Q: The target is D-dopachrome tautomerase from Clupeocephala.

Target sequence: MVKGSSGPGLVLTVSAIGATDSAEKNKEHSAKIFNFLTSELQLHEDRIGIVFTALQPHQVGKKGTVMTFLM

Starting nanobody sequence: QVQLVESGGGLVQAGGTLKLSCAASGSTDSISVMAWYRQAPGKQRELVASIFRGGAINYADSVKGRFTISKDNAENTLYLRMNSLKPEDTAVYYCKAFELSYDYEYSYWGQGTQVTVSS

A: All structures and binding effects discussed here are computed, not measured.

Q: With residues numbered sequentially along each chain, what does p.Tyr102Gln in the binder's CDR3 do?

A: It is predicted to impair binding. Tyr102 rests against the target's Ala16, Ala19 and His29, and its backbone hydrogen-bonds to that histidine. With glutamine, the binder has no reliable placement, which suggests that a polar amide is a poor substitute for the ring's packing surface.

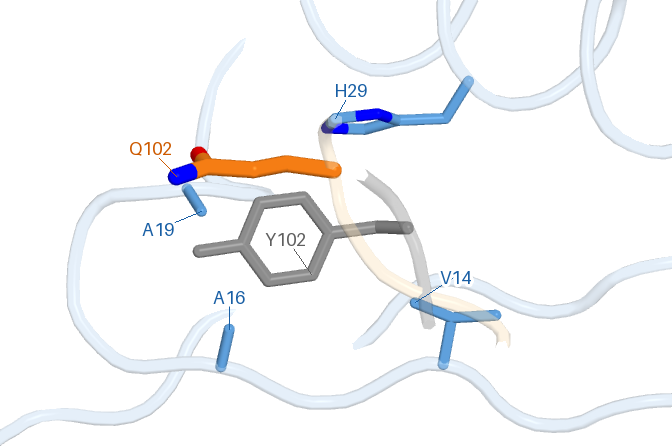
The p.Tyr102Gln site, with the old side chain gray, the new one orange, and target Val14, Ala16, Ala19 and His29 blue. The close-ups each come from a single predicted structure, whose polar contacts are dashed; the text goes by what most predictions agree on, which may be fewer bonds.

Q: What about p.Glu105Lys, also in CDR3?

A: Predicted binding is essentially unchanged. Glu105 lies against target Phe36, whereas lysine finds no lasting partner. Neither that contact nor the negative charge seems essential. The starting design remains the baseline.

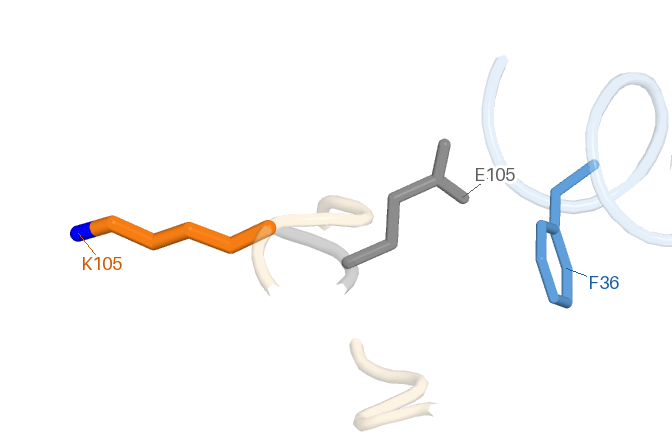
Mutation p.Glu105Lys beside target Phe36.

Q: How does p.Ser50Gly in CDR2 fare?

A: The predicted effect is neutral, so it is not kept. Serine only grazes target Leu41, and glycine makes no consistent contact. Elsewhere, binder Tyr37 gains a hydrogen bond to target Glu40, while binder Phe52 loses touch with target Leu12.

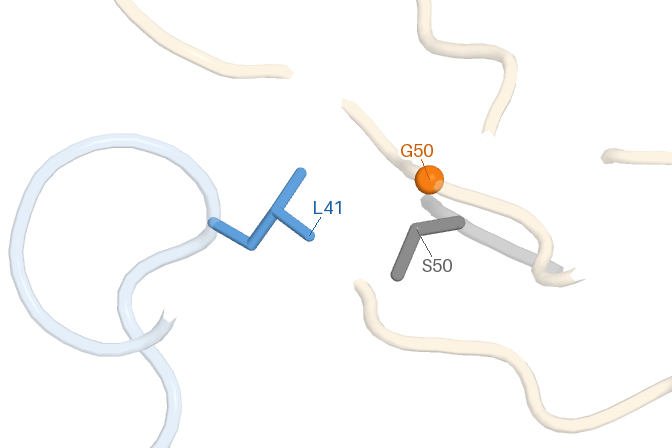
Mutation p.Ser50Gly beside target Leu41.

Q: And p.Phe98Val in CDR3?

A: Predicted binding is weaker. Phe98 covers Phe36, Glu40 and Leu41 on a target helix, and the valine candidate has no dependable bound arrangement. A short, branched side chain probably cannot span that surface, and phenylalanine stays.

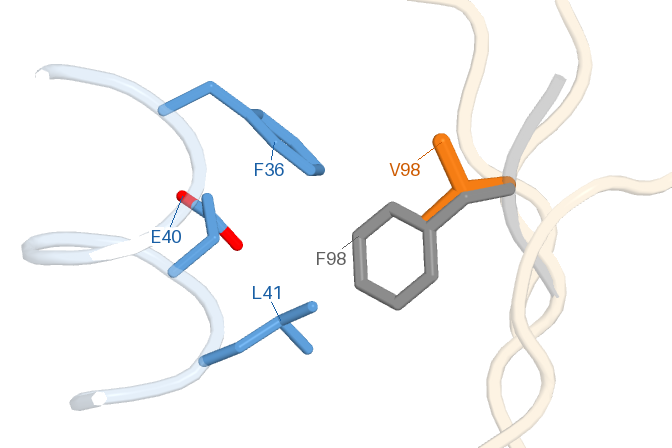
Mutation p.Phe98Val laid onto the earlier design's pose, with target Phe36, Glu40 and Leu41.

Q: What happens with p.Ala56Phe in CDR2?

A: The modelled interface improves, and this candidate becomes the baseline. Alanine scarcely reaches target Leu10, but phenylalanine sits against the target's Gly9, Leu10, Leu43 and Arg47. The ring plausibly buries nonpolar surface that a methyl group leaves open. Binder Tyr37 also gains a hydrogen bond to target Glu40.

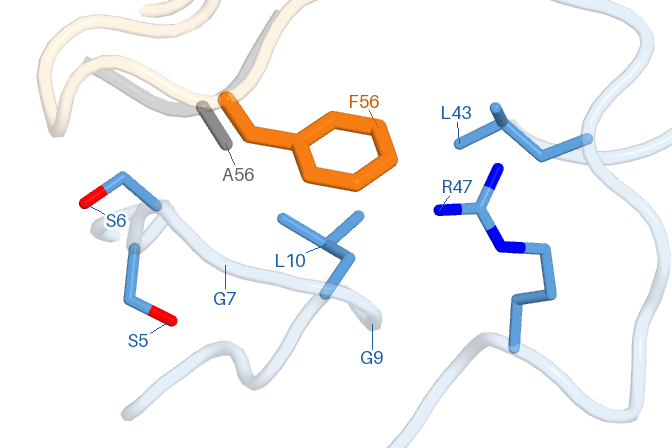
Mutation p.Ala56Phe with target residues including Gly9, Leu10, Leu43 and Arg47.

Q: On that baseline, what does p.Ser50Glu do?

A: The predicted effect is strongly negative. Where serine just brushes target Leu41, glutamate leaves the binder without a credible placement. The likely problem is a longer, charged side chain forced next to the target's leucines, where it would shed water without gaining a partner.

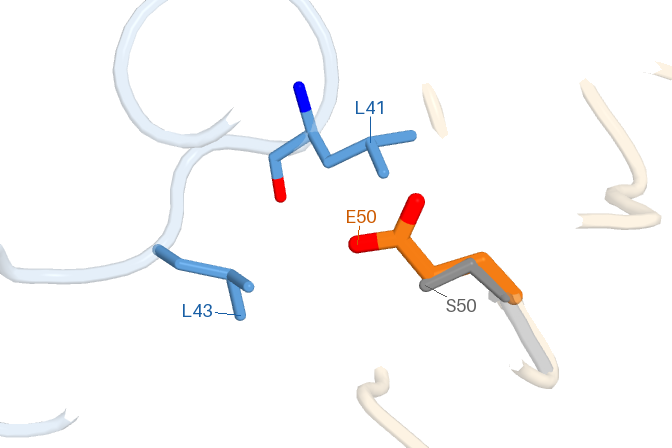
Mutation p.Ser50Glu laid onto the earlier design's pose, with target Leu41 and Leu43.

Q: And p.Ser50Gly, now that the binder carries Phe56?

A: Predicted binding again stays level, and serine remains. The faint contact with target Leu41 goes, as does that between binder Phe52 and target Leu12, while binder Asn58 gains a hydrogen bond to the backbone of Leu41. Small size seems to matter more here than the hydroxyl.

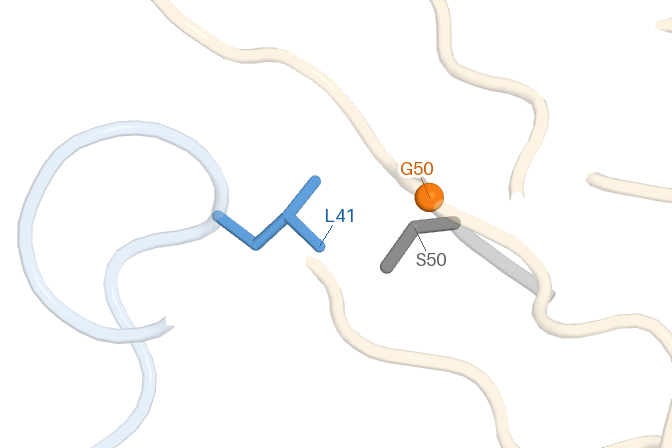
Mutation p.Ser50Gly with target Leu41.

Q: What does p.Tyr102Asp give?

A: The modelled interface deteriorates. In this baseline, Tyr102 meets the target's Val14, Ala16, Ala19 and His29, but with aspartate no trustworthy complex emerges. A short carboxylate presumably suits this largely nonpolar patch poorly.

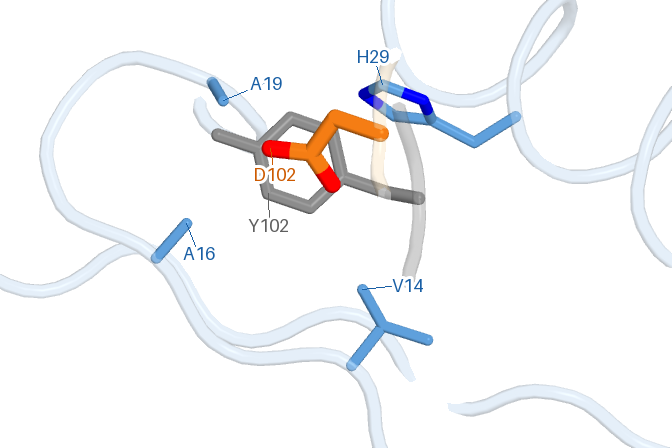
Mutation p.Tyr102Asp with target Val14, Ala16, Ala19 and His29.

Q: How about p.Val33Ile in CDR1?

A: This mutation is predicted to improve binding and joins the baseline. Valine touches only target Leu41, while isoleucine also reaches target Phe36. The extra carbon appears to fill space along the helix while preserving the branched, hydrophobic character.

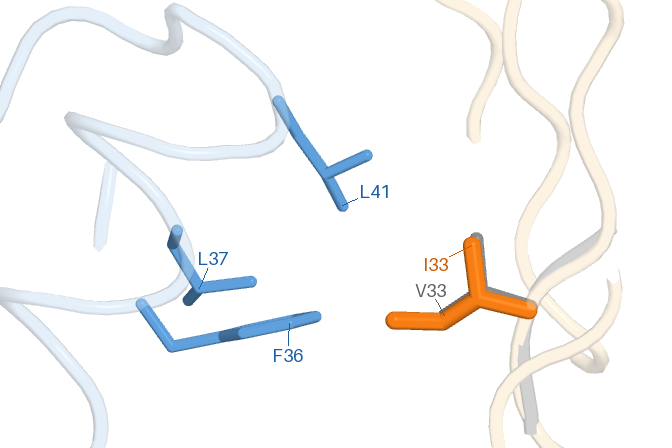
Mutation p.Val33Ile with target Phe36, Leu37 and Leu41.

Q: What is the result of p.Tyr102Trp?

A: Predicted binding is much weaker. Tryptophan retains target Ala19 but gives up tyrosine's contacts with Val14, Ala16 and His29, and binder Phe98 comes away from target Glu40. Being aromatic is apparently not enough, and the fused rings may be too bulky to settle here.

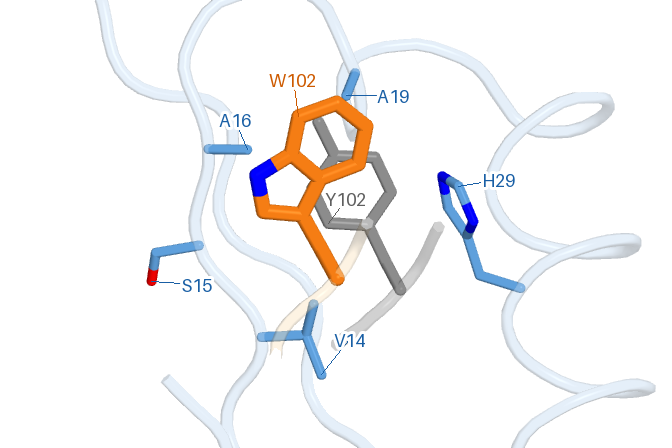
Mutation p.Tyr102Trp with target Val14, Ser15, Ala16, Ala19 and His29.

Q: And p.Tyr102Leu?

A: The modelled interface holds about steady, so tyrosine stays. Leucine keeps the contacts with target Val14 and His29, though not those with Ala16 and Ala19. This suggests that a hydrophobic side chain of suitable size can serve without a ring or hydroxyl.

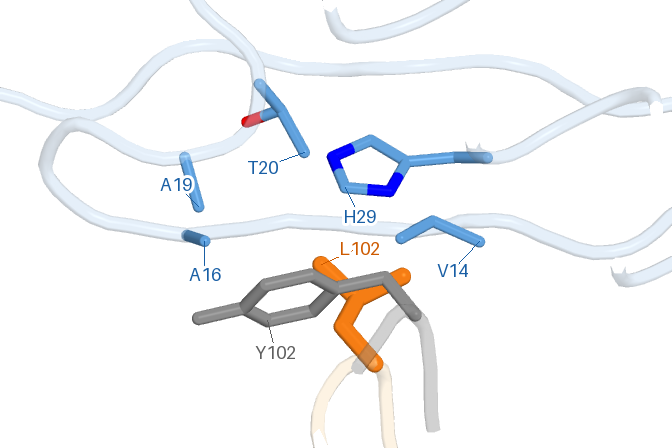
Mutation p.Tyr102Leu with target Val14, Ala16, Ala19, Thr20 and His29.

Q: What does p.Phe98Met do?

A: Its predicted effect is negative. Methionine still meets target Phe36 and Leu41 but misses Glu40, and binder Ile33 loses its contact with Phe36. Taken with the valine candidate, this points to a need for the broad, flat ring, beyond hydrophobicity alone.

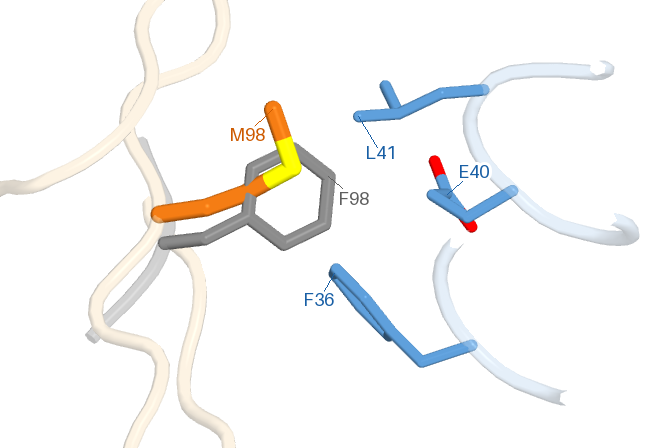
Mutation p.Phe98Met with target Phe36, Glu40 and Leu41.

Q: How does p.Tyr102Arg turn out?

A: It is predicted to impair binding severely. Arginine makes no persistent contact in place of tyrosine's with target Val14, Ala16, Ala19 and His29. Binder Tyr104 picks up target Ile33, while binder Glu105 leaves target Phe36. Given the aspartate result, the patch seems to disfavor either charge.

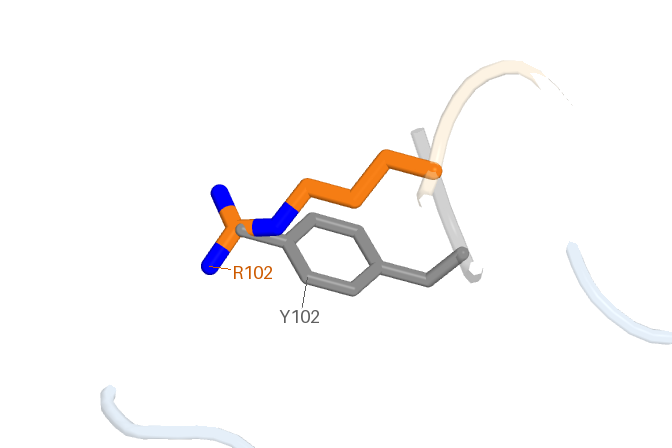
The p.Tyr102Arg site, with the old binder laid onto the new pose and no target residue close enough to draw.

Q: What about p.Ser32Asn in CDR1?

A: Predicted binding is stronger, making this the new baseline. Neither serine nor asparagine consistently touches the target, although binder Asn58 gains a hydrogen bond to target Arg47. An indirect effect on loop shape is possible, but the contacts at position 32 do not explain the gain.

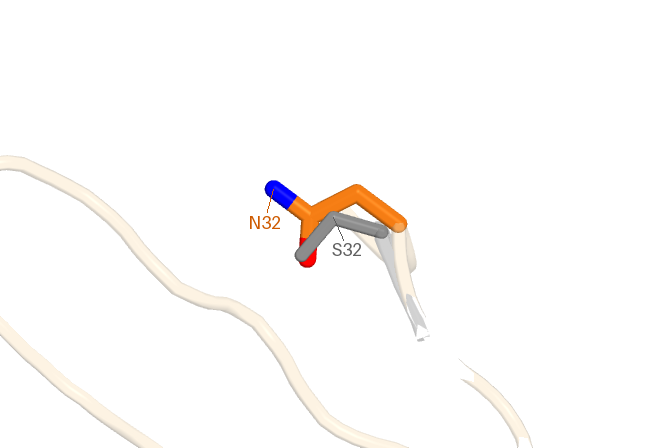
The p.Ser32Asn site, with no target residue near enough to show.

Q: What follows from p.Glu105Tyr?

A: There is little predicted change, and glutamate is retained. Tyrosine leans on target Phe36 as glutamate does, and binder Tyr37 gains a hydrogen bond to the backbone of target Glu40. Position 105 appears tolerant of quite different chemistries.

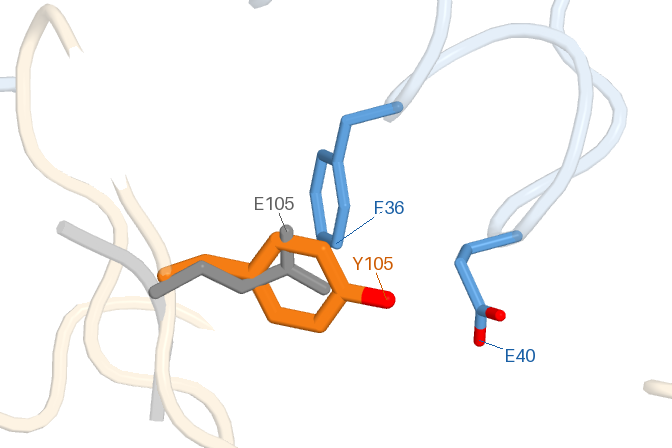
Mutation p.Glu105Tyr with target Phe36 and Glu40.

Q: And p.Thr28Ile in CDR1?

A: The predicted effect is neutral, and the baseline stands. Neither residue has a stable contact with the target, so the added hydrophobic surface probably has nothing to rest against.

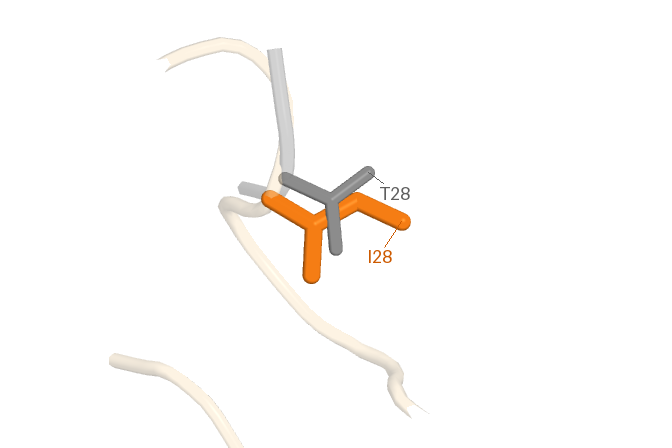
The p.Thr28Ile site, with no target residue within drawing range.

Q: Which design comes out best overall?

A: It is p.Ser32Asn/p.Val33Ile/p.Ala56Phe. Its predicted binding is far stronger than that of the starting design, although confidence in the modelled interface is moderate.

Its sequence: QVQLVESGGGLVQAGGTLKLSCAASGSTDSINIMAWYRQAPGKQRELVASIFRGGFINYADSVKGRFTISKDNAENTLYLRMNSLKPEDTAVYYCKAFELSYDYEYSYWGQGTQVTVSS

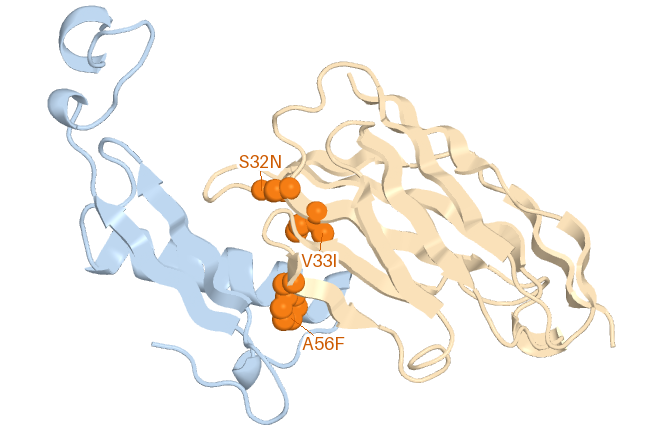
The whole final complex, with the target pale blue, the binder pale orange, and side chains that differ from the start as orange spheres.

Q: What does this target want from a binder, then?

A: The predictions favor well-fitted hydrophobic coverage. In CDR2, binder Phe52 lies across the target's Leu10, Leu12, Leu37, Leu41 and Leu43, and phenylalanine at binder position 56 extends the coverage to target Gly9 and Arg47. Along the target helix bearing Phe36 and Leu41, they favor phenylalanine at binder position 98 and isoleucine at 33, though the latter contacts only Leu41 in the final model. Binder position 102 does best with tyrosine or leucine against target Val14 and His29.

Polar contacts accompany this core in the model: binder Lys96 forms a salt bridge and Tyr37 a hydrogen bond with target Glu40, and binder Asn58 hydrogen-bonds to target Arg47. Binder Leu47 and Leu100 add packing. These residues, like Phe52, are never mutated, so their roles are inferred from contacts alone. Asparagine is favored at binder position 32 for unclear reasons, while 28 and 105 tolerate the substitutions tried.

The predictions also favor keeping binder position 50 small, and avoiding glutamate there, valine or methionine at 98, and glutamine, charged residues or tryptophan at 102.